The target is a lipocalin family protein from Sebaldella: MKNLYIILLLLFVLSCSSNKVELKKLENFNSEKYLGKWYEIARIDNRFEKNLINATAEYSLNEDGSIKVVNKGYDKIKNKEKTAEGKAKIIDNGLLKVYFIPFFGGDYNVLYVDNDYQYAAVGGGTENYLWILSREQTMENDVYKKLVDIAQKRGYNTELLQKF

The starting binder is a nanobody, numbered sequentially along its chain: EVQLVESGGGLVQTGGSLRLSCTASGSISSFLFIGWYRQVPGTQYELVAGINIDDKIRYEDSVKGRFTISRDNAKNTLYLQMNSLKPEDTGMYYCAGIDGDTFQVSWGQGTQVTVSS

All structures and outcomes here are computed by a structural model, and none has been measured.

## Round 1: G97M

Against the target, the G97M variant is predicted to perform worse than the starting design. The binder's G97, in CDR3, only grazes target I101. With methionine, the model cannot place the binder reliably, perhaps because there is little room for a side chain. We keep glycine.

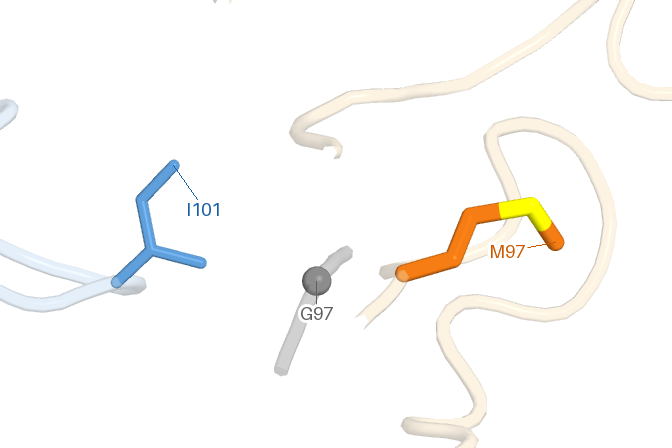
G97M near target I101, with the old side chain gray, the new one orange and target residues blue. Only one of the repeated predictions is pictured each time, with dashes for its possible hydrogen bonds; the text follows the consensus of the predictions, so the two can differ.

## Round 2: F103W

Our model suggests that F103W greatly enhances recognition of the target. The CDR3 phenylalanine rests on target F48 and A84. Tryptophan keeps both, extends to L52, N71, K72, K82 and T83, and hydrogen-bonds to the F48 backbone. The larger ring probably fills this site more completely, and the variant becomes the running best.

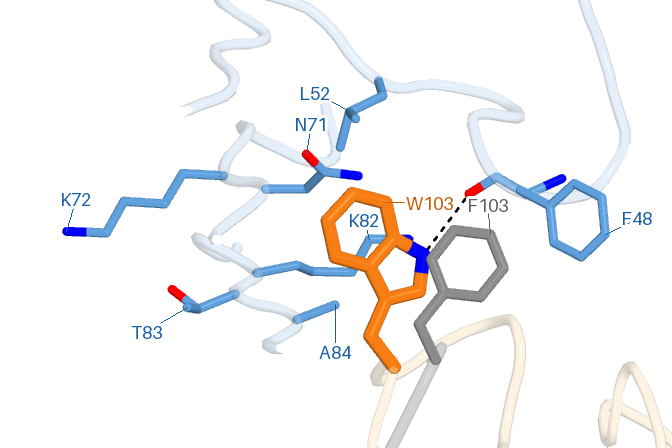
F103W among target F48, L52, N71, K72, K82, T83 and A84.

## Round 3: F33E

Introduced into this binder, F33E is a predicted setback for binding. In CDR1, F33 lies against target F104. Glutamate contacts target I101 and F103 instead, while binder N52, K56 and R58 pick up target F104, and binder Y37 loses target F103. The rearranged packing may fit less well, so F33 stays.

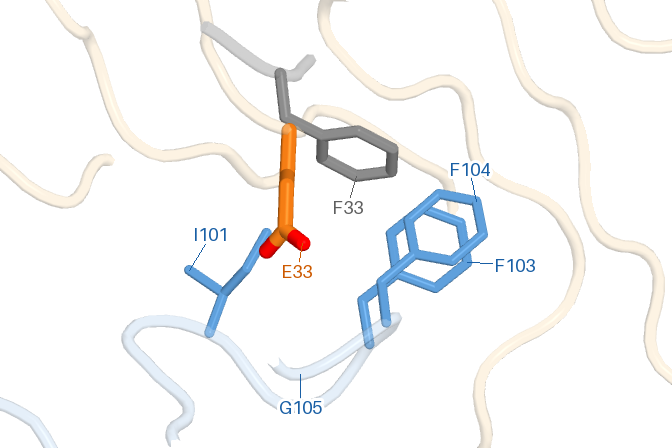
F33E beside target I101, F103, F104 and G105.

## Round 4: D101P

So here's the deal with the D101P variant: it is expected to bind much worse. Both residues at this CDR3 position make a backbone hydrogen bond to target K82, so the contacts don't explain the drop. Proline may strain the loop, and we keep aspartate.

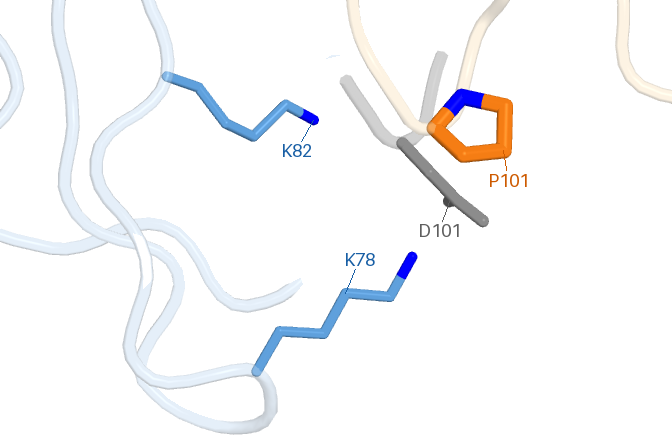
D101P near target K78 and K82.

## Round 5: I98F

What I98F produces in the model is tighter binding. In CDR3, isoleucine touches target F100 and F104, whereas phenylalanine reaches F48, A84 and F100, plausibly a better fit between aromatic rings. At target R47, binder I53 gains a backbone hydrogen bond as binder D54 loses a salt bridge. I98F is carried forward.

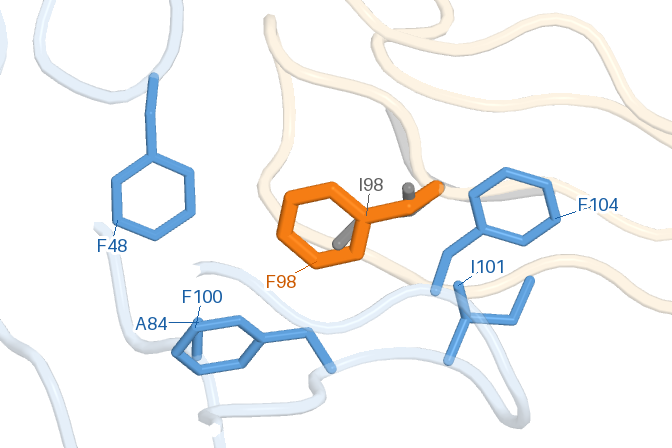
I98F with target F48, A84, F100, I101 and F104.

## Round 6: L32P

The L32P variant is predicted to perform far worse than the running best. This CDR1 leucine covers target R47 and F48, but proline reaches only F48, and binder I53 loses its hydrogen bond to R47. Loosening the hold on that target loop is a likely cost, so leucine stays.

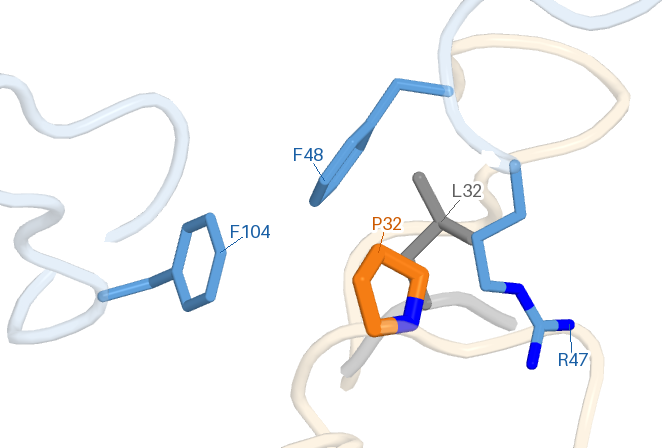
L32P beside target R47, F48 and F104.

## Round 7: F33G

Our model suggests that F33G enhances recognition. The binder's F33 now lies against target I101 and F104; glycine just brushes F104, and binder W107 loses target P102. Lost contacts don't explain a gain, though removing the ring might relieve crowding. This becomes the running best.

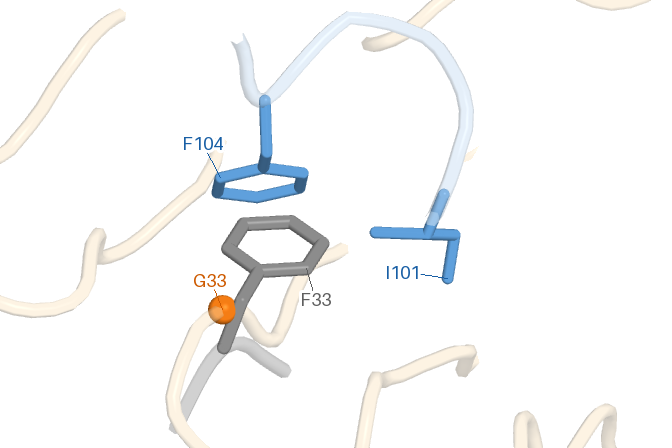
F33G near target I101 and F104.

## Round 8: G33E

Introduced here, G33E is a large predicted setback. Where glycine hardly meets target F104, glutamate lies against it and hydrogen-bonds to the backbone of target F104 and G105. However, binder Y37 and L47 lose target F103 and F104 respectively, and binder I53 loses its bond to target R47. In this background the losses seem to outweigh the new bonds, and we keep glycine.

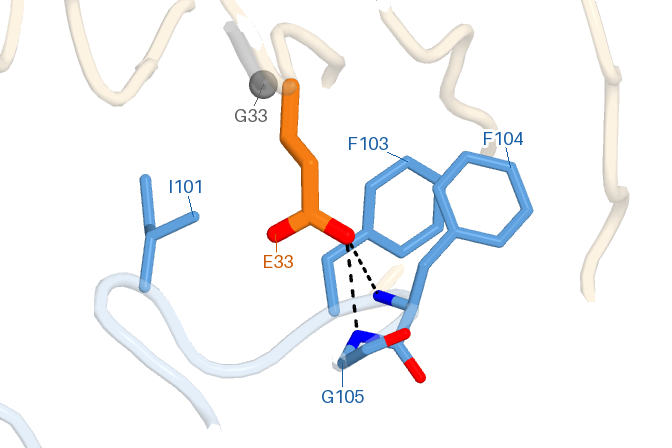
G33E with target I101, F103, F104 and G105.

## Round 9: G35S, N52P and F98Y

Here's the deal with G35S, N52P and F98Y together: the variant is expected to bind much worse. Serine in CDR1 makes fuller contact with target F104, and proline in CDR2 retains contact with it. Y98 keeps target F48 and F100 but loses A84 and I101. Binder contacts with target R47 and Y129 also go. No single mutation can be blamed, and none is kept.

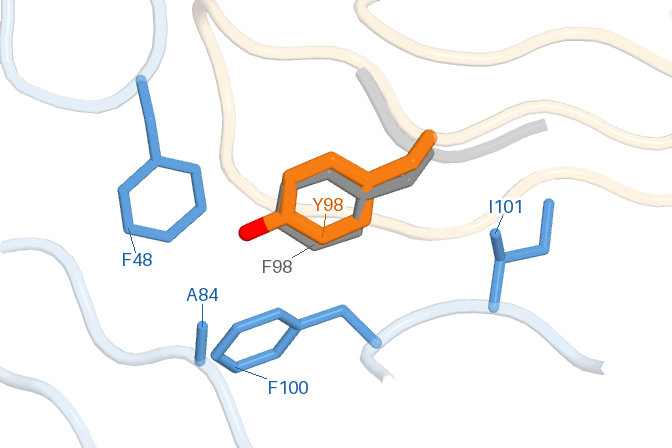
F98Y near target F48, A84, F100 and I101.

## Round 10: G33E, N52D and V105P

What G33E, N52D and V105P produce together is tighter predicted binding. Binder E33 and D52 both sit against target F104, while P105 in CDR3 only skims target F100 and I101, where valine packed against I101. Binder I53 gains target F48, W107 gains target I101, and Q104 hydrogen-bonds to the target's T83 backbone, although F98 loses target A84.

Glutamate at 33 fared poorly twice on its own, so its effect apparently depends on the accompanying mutations. We cannot divide the credit, and all three go forward.

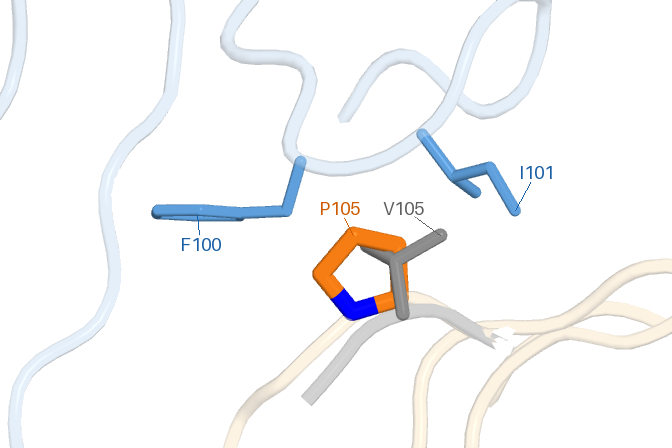
V105P beside target F100 and I101.

## Round 11: G35S, I53T and Q104M

The G35S, I53T and Q104M variant is predicted to perform far worse than the running best. Beforehand, binder G35 grazes target F104, I53 in CDR2 holds target R47 and F48, and Q104 in CDR3 bonds to the target's T83 backbone. The variant has no reliable pose, so we cannot say which contacts fail, and it is set aside.

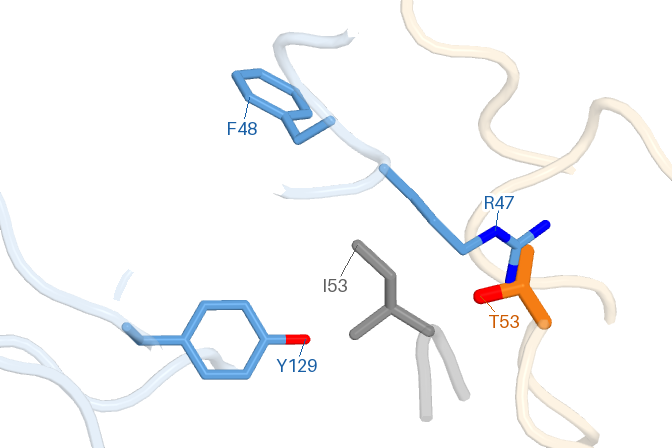
I53T, laid onto the earlier design's pose, near target R47, F48 and Y129.

## Round 12: D101Q

Our model suggests that D101Q leaves recognition about the same. The binder's aspartate now forms a salt bridge with target K78, which glutamine replaces with a hydrogen bond. A polar partner seems sufficient for this lysine, but with no clear gain D101 stays.

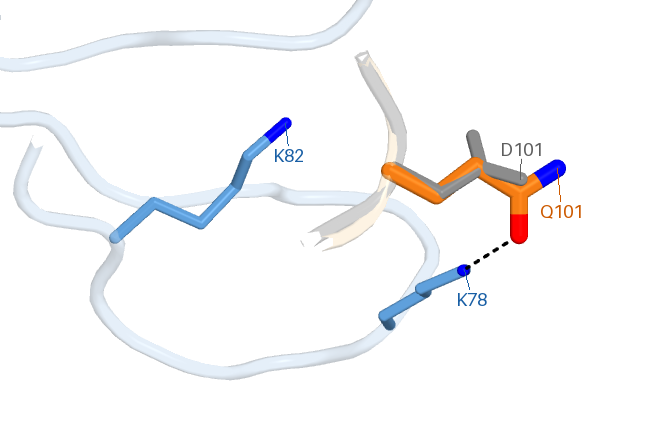
D101Q near target K78 and K82.

## Round 13: W103R

Introduced into this binder, W103R is a roughly neutral change for predicted binding. Arginine gives up target L52, N71, K72 and T83 but keeps F48, K82, A84 and the hydrogen bond to the F48 backbone. Both side chains have a hydrogen-bond donor that phenylalanine lacks, so that bond may matter more than the breadth of packing. We keep tryptophan.

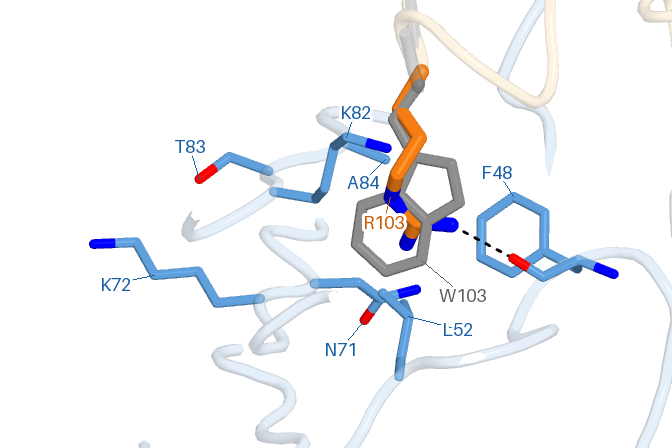
W103R among target F48, L52, N71, K72, K82, T83 and A84.

## Round 14: E33G, D52E and F98Q

So here's the deal with E33G, D52E and F98Q: the combination is expected to bind much worse. Glycine largely withdraws from target F104, while E52 stays against it. Q98 keeps target F100 but loses F48 and I101; binder I53 also loses F48, and D54 loses target Y129. Weaker hydrophobic packing is a plausible cause, though no mutation is isolated. None is kept.

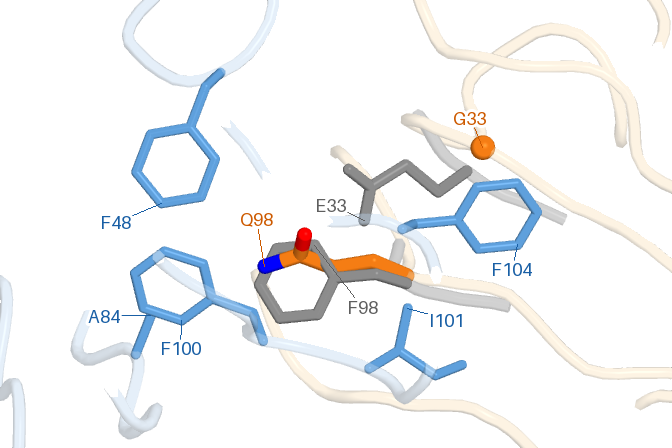
F98Q and E33G with target F48, A84, F100, I101 and F104.

## Round 15: G50A

What G50A produces in the model is much weaker binding. In CDR2, glycine barely reaches target F104. Alanine presses against it, but binder L47 loses that ring, and binder D55 and D101 lose their salt bridges to target R47 and K78. Even a methyl group may push the partners out of register, so glycine stays.

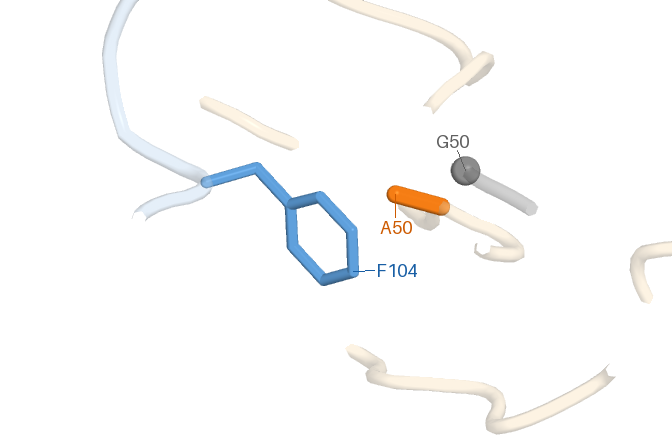
G50A beside target F104.

## Round 16: I53R, D55N and G97R

The I53R, D55N and G97R variant is predicted to perform far worse than the running best, and the model finds no dependable pose. In CDR2, I53 had packed against target R47 and F48, and D55 had formed a salt bridge with R47. The mutations make that region more positive and again add bulk at binder position 97, near target I101. Either could hurt, and all three are dropped.

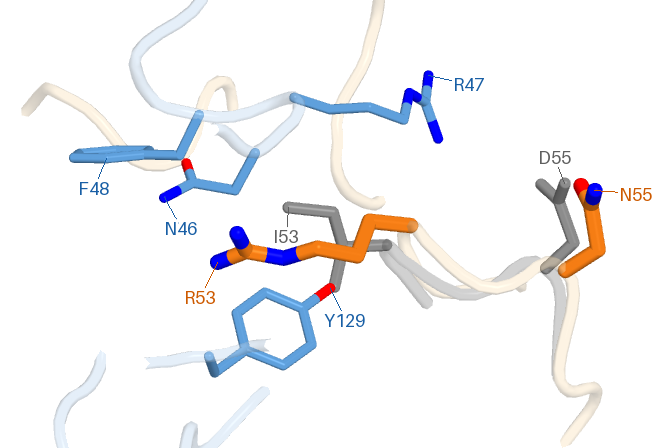
I53R and D55N, laid onto the earlier design's pose, near target N46, R47, F48 and Y129.

## Round 17: I51N

Our model suggests that I51N has little effect on recognition. Both residues at this CDR2 position make only marginal contact with target F104, which probably explains the tolerance. The running best is unchanged.

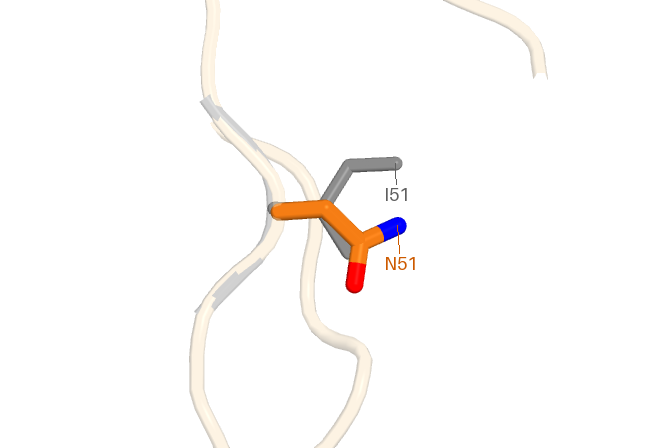
I51N, with no target residue close enough to be drawn.

## What the target wants

The best design overall comes from round 10 and carries F33E, N52D, I98F, F103W and V105P. It has a confidently modelled interface and is predicted to bind far better than the start.

Its sequence is: EVQLVESGGGLVQTGGSLRLSCTASGSISSFLEIGWYRQVPGTQYELVAGIDIDDKIRYEDSVKGRFTISRDNAKNTLYLQMNSLKPEDTGMYYCAGFDGDTWQPSWGQGTQVTVSS

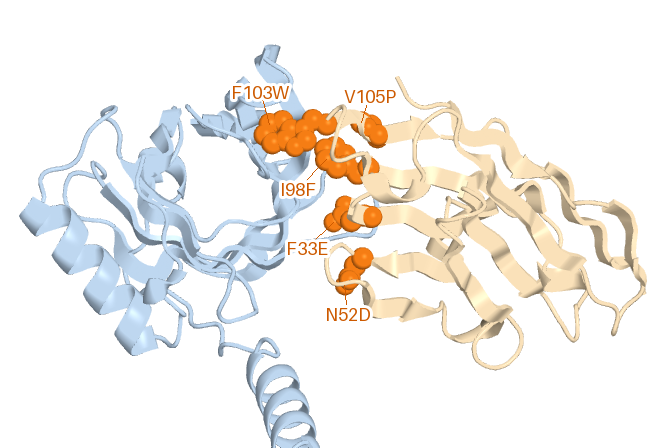
The final complex, with the target pale blue, the binder pale orange and side chains that differ from the start as orange spheres.

The predictions favor a binder that grips target F48 and the loop from F100 to F104. Binder position 103 suits a large side chain that can hydrogen-bond to the F48 backbone, either tryptophan or arginine. Phenylalanine at 98 bridges target F48 and F100, while binder Y37, L47 and W107 cover the target's I101 to F104 stretch. Around target R47, the favored arrangement has hydrophobic binder residues at 32 and 53 and aspartate at 55, although 53 and 55 were never changed alone. Binder position 101 accepts aspartate or glutamine opposite target K78.

The predictions argue against proline at binder positions 32 and 101, and against replacing the glycines at 50 and 97. Glutamate at 33 is favored only in the company of D52 and P105, so those three are best kept together.